Biochemist: The target is DNA polymerase III subunit chi from an unclassified Hydrogenophaga.

Target sequence: MTEVAFHLNVGDKRVYACRLLRKAYLKGSRLLVLGDEPSLDALDLALWLMGPGEFVPHARGSDPVHVLRHSPILLSARETDGFAADVLVNMGGAMPAELGRFEKVIELVGGGPEDRQGARARWRQYKAAGIEPLSHDLAASRDT

Starting binder: SVAELENKLRLQEQRLIFLELMLEEVDKLGPTAETTAMAKIIEEQYSAIAAQKEQTKKDLAVAIANS

Co-folded model of the target and the binder:
């Protein structure tokens, strides 16, 4: 059964996503990252500019098929069933349509009101689909 | 553990192969300020990961000998 976790009060989604993707990749996961194009462009660059030897392989949907076939991570504005992934990372867009494809879904929620409102709507959608989401409040973790 | 080091080595090899593919794609675009900067980033990551791979191979040999 797919686990859904909301990561709340993310200060910089780009920086957080880099760390998250690296950690998951090093554990052997394949990931699909959903986001709007400007967010994906910023994340793409940030992944290339991680420190020496910290590179995490990733592709865009427009990349050549041989690059896509060798990539453990896809950054995409659209949910696609053409890329096998264990983990979906949602940078704040619509709830994924095909939850059963993934072992885990991670919802990133920034501090802004629009982002929080969208996250509350997605939380309700997951509950309506029979899933009880988990939450990780990054503000509470920073206080400890 | 031997299994953890074998997985680490596998991921290092995957990253090196991917970087080679990306450099080929960048080279197809021809030299510009942007593609030259990207090629340098790719080459720096490649060199660092290749060095990490050599260290992992040494660690794996030790772990196997001690198993």
């Amino acid at each position: 059964m797919t686990e859904v976790a909301f990561h709340l009060n993310v200060g910089d989604k780009r920086v957080y996503a880099c760390r998250l993707l690296r950690k998951a990749y090093l554990k052997g996961s394949r990931l699909l990252v959903l986001g709007d194009e400007p967010s994906l462009d910023a994340l793409d660059l940030a992944l290339w500019l991680m420190g020496p030897g910290e590179f995490v392989p990733h592709a865009r949907g427009s990349d050549p098929v041989h690059v896509l076939r060798h990539s453990p991570i896809l950054l995409s504005a659209r949910e696609t069933d053409g890329f096998a992934a264990d983990v979906l990372v949602n940078m704040g867009g619509a709830m994924p349509a095909e939850l059963g494809r993934f072992e885990k879904v991670i919802e990133l929620v920034g501090g802004g009101p629009e982002d929080r409102q969208g996250a509350r709507a997605r939380w309700r959608q997951y509950k309506a689909a029979g899933i009880e989401p988990l939450s990780h409040d990054l503000a509470a973790s920073r206080d400890t | 553990s031997v299994a953890e080091l074998e997985n680490k080595l596998r991921l290092q090899e995957q990253r090196l192969i991917f970087l080679e593919l990306m450099l080929e794609e960048v080279d197809k675009l021809g030299p510009t300020a942007e593609t030259t900067a990207m090629a340098k980033i790719i080459e720096e990551q490649y060199s660092a990961i290749a060095a990490q791979k050599e260290q992992t191979k040494k660690d794996l040999a030790v772990a196997i000998a001690n198993s």

Structural biologist: All structures and binding effects here are computed, not measured.

Biochemist: Imagine a mutant with L19I and Q45M. The binder's L19, in helix 1, touches target W48 and F55; its Q45, in helix 2, hydrogen-bonds to the target backbone between M50 and F55. How would affinity compare?

Structural biologist: Predicted affinity is far lower. I19 loses target W48, and M45 lies against target W48, P52 and F55 without those hydrogen bonds. Either change could be responsible.

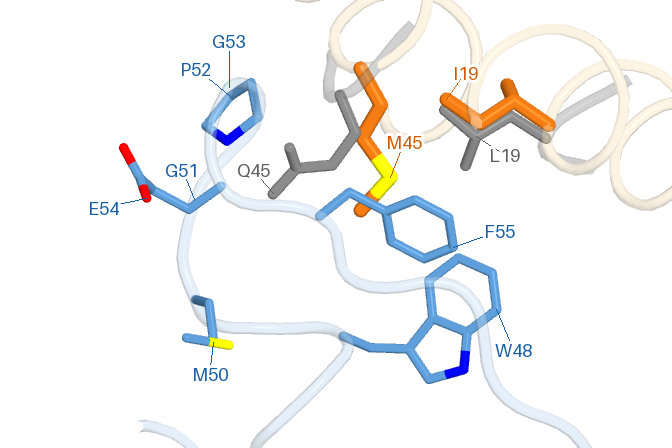
L19I and Q45M near target W48 and F55, with old side chains gray, new ones orange and target residues blue. Throughout, dashed lines are the polar contacts of just the one model drawn; the discussion ignores those that don't recur across predictions.

Biochemist: Should I prioritize L19F with A48D? In helix 2, A48 rests against target P52.

Structural biologist: No, predicted binding falls sharply. The mutant has no reliable placement, so contacts cannot tell us why.

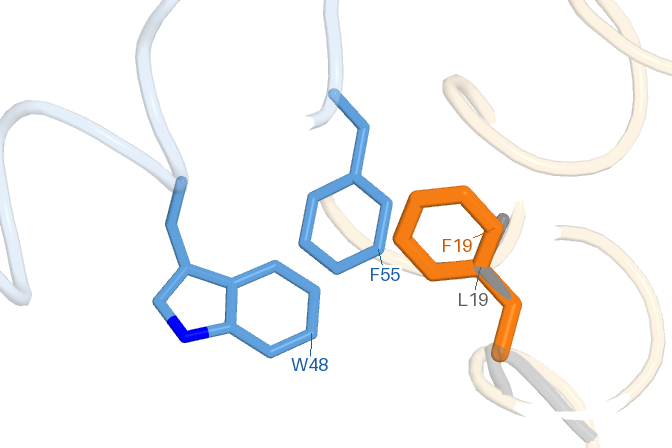
L19F beside target W48 and F55, overlaid on the earlier design's pose.

Biochemist: F18, in helix 1, nestles among target F55, P57, V67, H70 and S71. Does F18H weaken binding?

Structural biologist: Yes, in the prediction. Histidine hydrogen-bonds to the backbone of target H58 but loses V67 and H70, suggesting that nonpolar coverage matters more here.

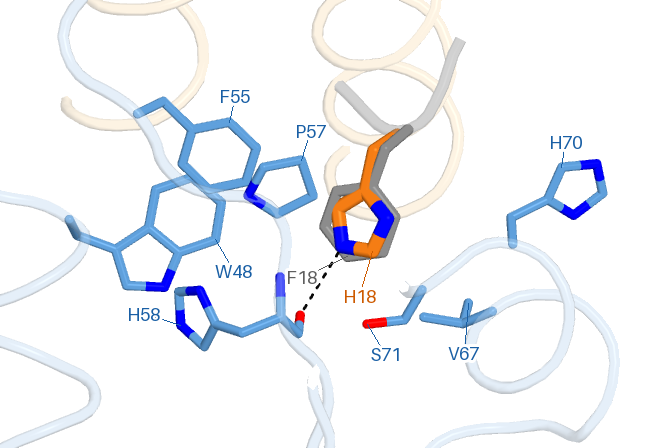
F18H among target F55, P57, H58, V67 and H70.

Biochemist: Say we put F18Q into that same site. Gain, loss, or no real change?

Structural biologist: A large predicted loss, with no trustworthy pose. Both polar replacements suggest this site prefers a hydrophobic ring.

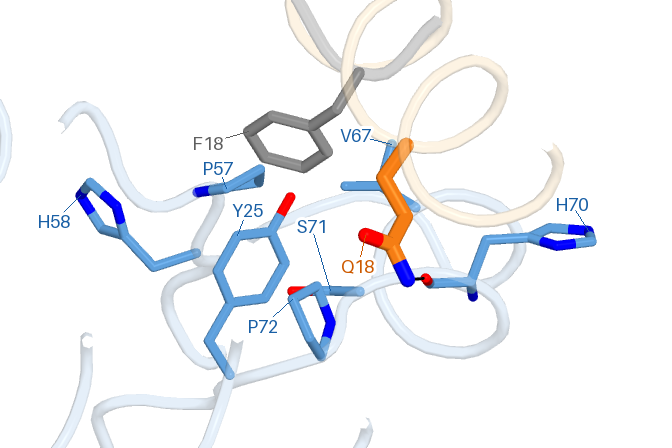
F18Q near target P57, V67, H70 and S71.

Biochemist: L11, in helix 1, touches target Y25 and L26; I42, in helix 2, touches target W48. How would a mutant with L11Y and I42P compare?

Structural biologist: Much lower computed affinity, and an uncertain placement. Proline may disrupt helix 2, but the tyrosine could also contribute.

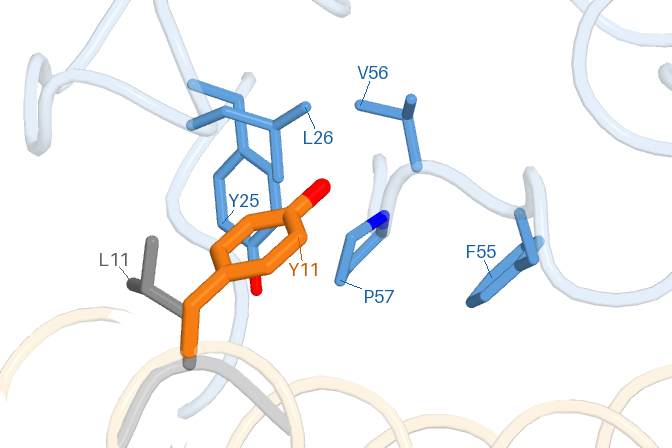
L11Y near target Y25 and L26, overlaid on the earlier design's pose.

Biochemist: Is R15Q worth prioritizing? This helix 1 arginine lies against target Y25 and P57 and hydrogen-bonds to the backbone of G53 and F55.

Structural biologist: Not particularly; predicted binding is about the same. Glutamine keeps those contacts except the bond to target G53, which may be dispensable.

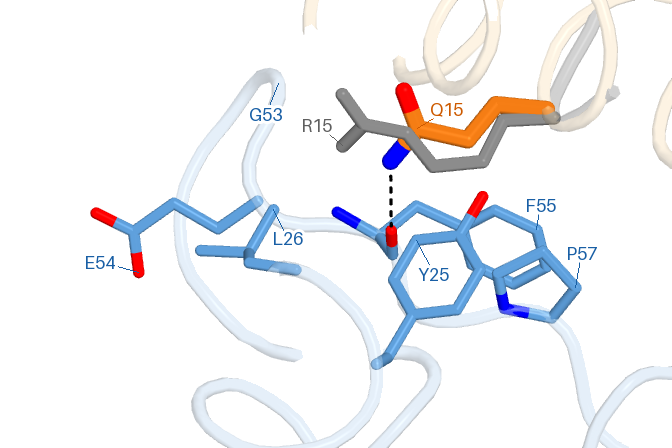
R15Q with target Y25, G53, F55 and P57.

Biochemist: Next door, Q14 touches and hydrogen-bonds to target Y25. Does Q14M weaken binding?

Structural biologist: It is predicted to. Methionine finds no lasting target contact, probably because it cannot replace the amide's hydrogen bond.

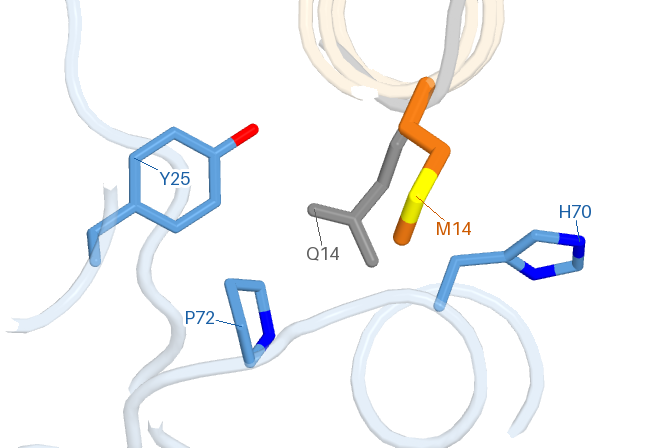
Q14M near target Y25, H70 and P72.

Biochemist: Suppose we make L21A, trimming the helix 1 leucine that meets target H70. Gain, loss, or neither?

Structural biologist: A modelled loss. Alanine only grazes target H66, V67 and H70. The binder's I17 now meets that H70, apparently without making up for leucine's reach.

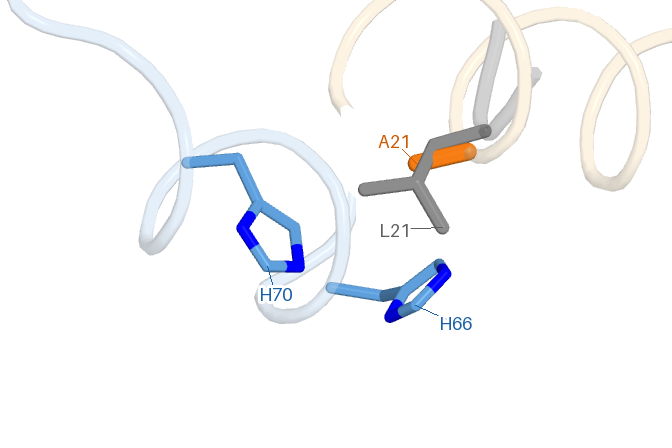
L21A beside target H66 and H70.

Biochemist: Picture only M22R, where the helix 1 methionine touches target W48 and V67. How does affinity compare?

Structural biologist: Predicted affinity is higher, making this the best design so far. Arginine keeps both contacts and adds a salt bridge to target D63. Its long stem likely stands in for methionine while its charged tip reaches the acid.

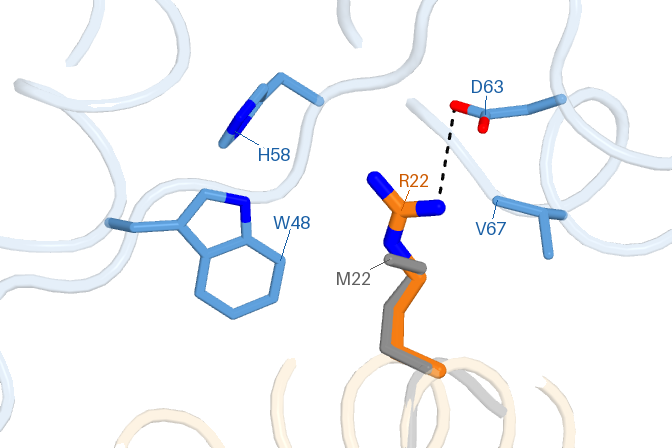
M22R with target W48, D63 and V67.

Biochemist: With R22 carried forward, should I prioritize N7H plus Q45R? N7, in helix 1, skims target L26; Q45 touches target F55 and bonds to that loop's backbone.

Structural biologist: Yes, computed binding rises, so both join the best design so far. H7 hydrogen-bonds to the backbone of target L26. R45 bonds to that of target W48 and lies against W48, P52 and F55. The binder's Q52 takes over from R15 in bonding to target G53, while binder I41 loses its contacts. Either change, or both, could supply the gain.

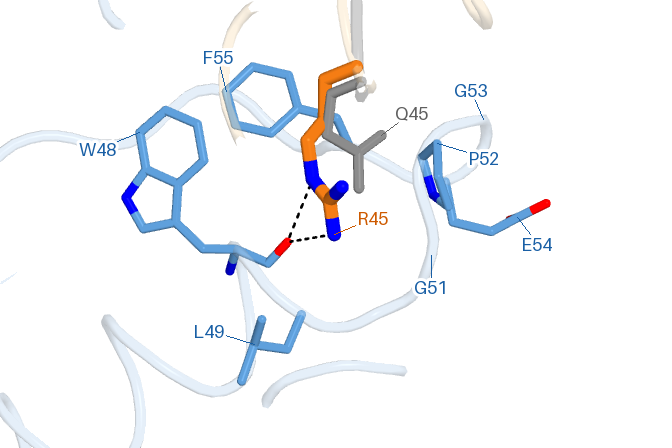
Q45R beside target W48, P52 and F55.

Biochemist: On that background, does L19F alone weaken binding? The leucine still touches target W48 and F55.

Structural biologist: Yes, predicted binding drops. Phenylalanine keeps both partners, but binder R15 loses target F55 and binder F18 loses target V67. Despite new contacts elsewhere, the larger ring seems to unsettle its neighbors.

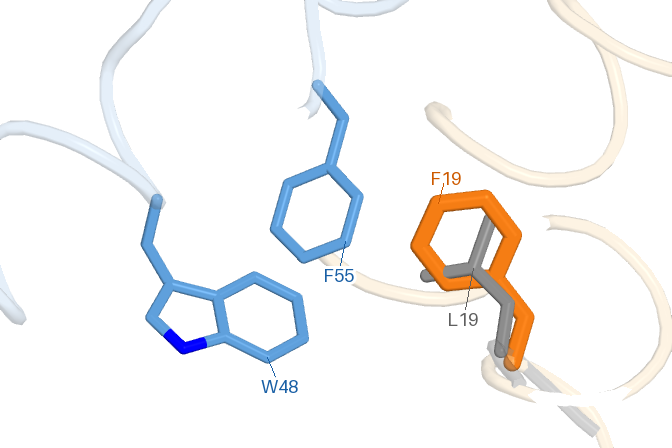
L19F with target W48 and F55.

Biochemist: Say we engineer E25K and E44Y. E25, in helix 1, touches target P64 and hydrogen-bonds to H66; E44, in helix 2, brushes target P52. Gain, loss, or no difference?

Structural biologist: A large computed loss, although K25 forms a salt bridge with target D63 and Y44 settles against target P52. Giving up the contacts with target P64 and H66 may be costly, but neither change is isolated.

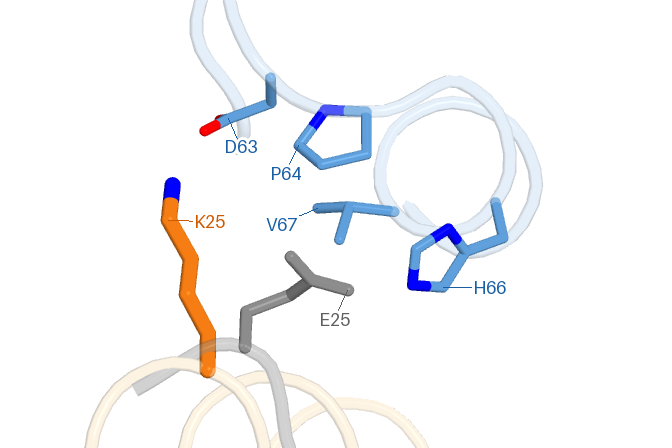
E25K near target D63, P64 and H66.

Biochemist: Imagine the best design so far with just L11A, shortening the side chain against target Y25 and L26. What happens to affinity?

Structural biologist: It is expected to be lower. The backbone hydrogen bond to target Y25 survives, so the lost hydrophobic packing is the likely cause.

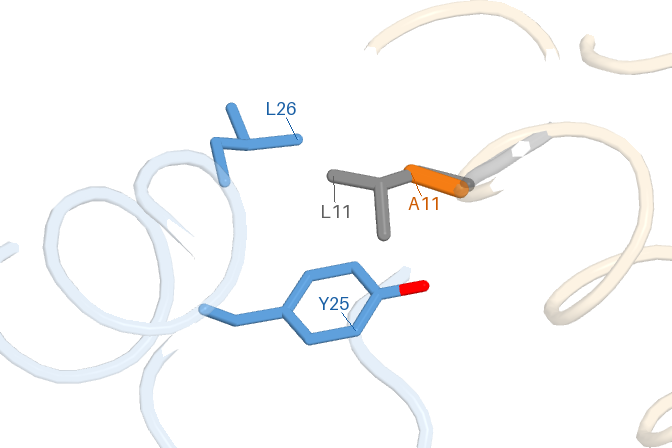
L11A beside target Y25 and L26.

Biochemist: Should I favor I17L? That helix 1 isoleucine hardly reaches target H70.

Structural biologist: There's no particular reason to; modelled binding is essentially unchanged, and I17 stays. Leucine makes fuller contact with target H70, but that apparently adds little.

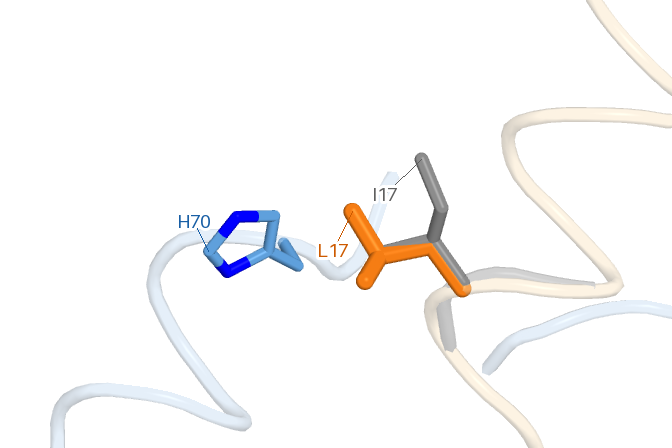
I17L next to target H70.

Biochemist: Does R45Y with A48G weaken binding? R45 engages target W48, P52 and F55, and binder A48 also meets that proline.

Structural biologist: Yes, severely, by prediction. Y45 still packs and hydrogen-bonds there, but G48 loses contact, and binder Q52 lets go of target G53. Glycine may also loosen the helix, though I can't separate its effect from tyrosine's.

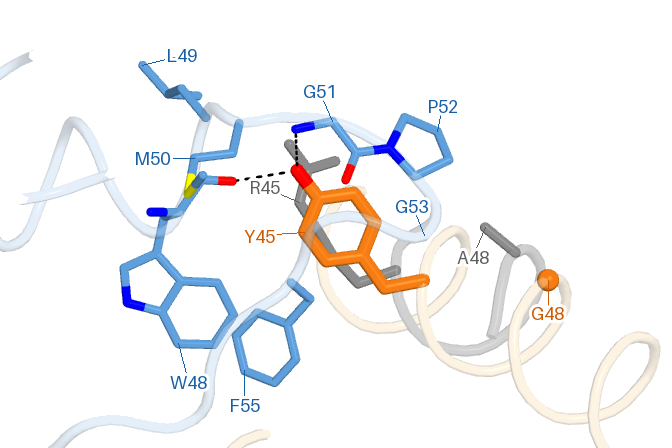
R45Y and A48G near target W48, G51, P52 and F55.

Biochemist: Suppose we introduce E44S and Q52M in helix 2. E44 grazes target P52, while Q52 touches target G53 and bonds to its backbone. Gain, loss, or neither?

Structural biologist: No real difference in predicted binding, so neither is kept. S44 remains marginal, and M52 touches target G53 without the hydrogen bond. Binder R15 regains its bond there, perhaps compensating.

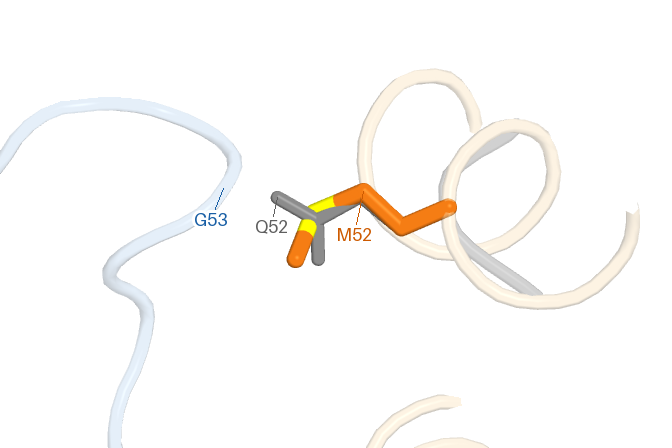
Q52M beside target G53.

Biochemist: How would a mutant with only Q14F compare, replacing the glutamine bonded to target Y25?

Structural biologist: Its computed affinity is lower, even though the ring reaches target Y25, P57, H70 and P72. As with methionine, the missing hydrogen bond is a plausible reason.

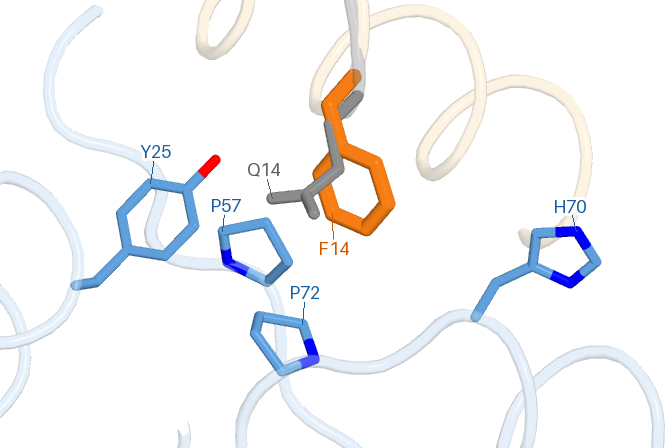
Q14F among target Y25, P57, H70 and P72.

Biochemist: Should I prioritize L19Y, at the leucine facing target W48 and F55?

Structural biologist: No, predicted binding falls steeply, and no dependable pose emerges. Given the phenylalanine result, I suspect excess bulk, made worse by a hydroxyl in a nonpolar spot.

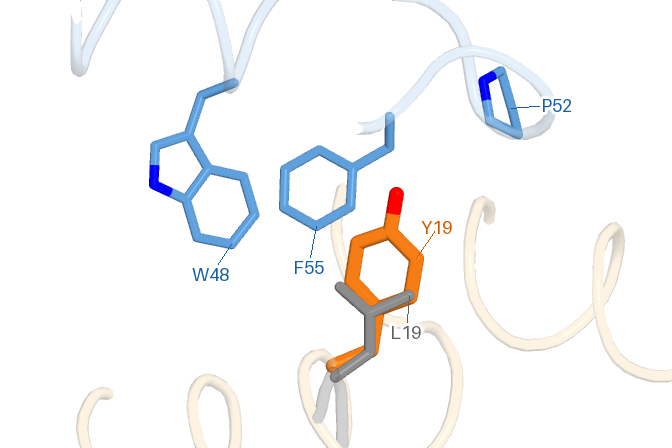
L19Y near target W48, P52 and F55.

Biochemist: Which design is best overall?

Structural biologist: The one carrying N7H, M22R and Q45R. It is predicted to bind far better than the start, with a confidently modelled interface.

Final binder: SVAELEHKLRLQEQRLIFLELRLEEVDKLGPTAETTAMAKIIEERYSAIAAQKEQTKKDLAVAIANS

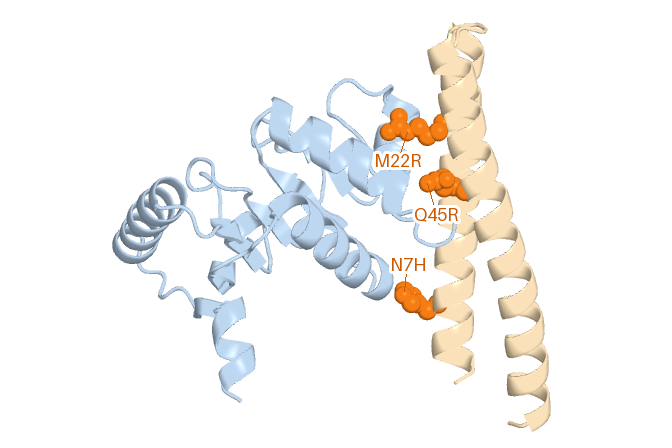
The final complex, with the target pale blue, the binder pale orange and side chains that differ from the start as orange spheres.

Biochemist: So what does this target want from a binder?

Structural biologist: The predictions favor a hydrophobic face on helix 1: L11 against target Y25 and L26, F18 among target F55, P57, V67 and H70, L19 against target W48 and F55, and L21 against target H70.

Around it they favor polar partners: Q14 for target Y25, R22 for target D63, and probably E25 for target H66. H7 and R45, supported only as a pair, bond to the target backbone. On helix 2, I42 and A48 seem worth keeping against target W48 and P52, respectively. Binder positions 15, 17, 44 and 52 tolerate some substitution.

In the binder, the predictions argue against polar residues at 18, aromatics at 19, alanine at 11 or 21, and nonpolar replacements at 14. Less certainly, they discourage proline or glycine within helix 2.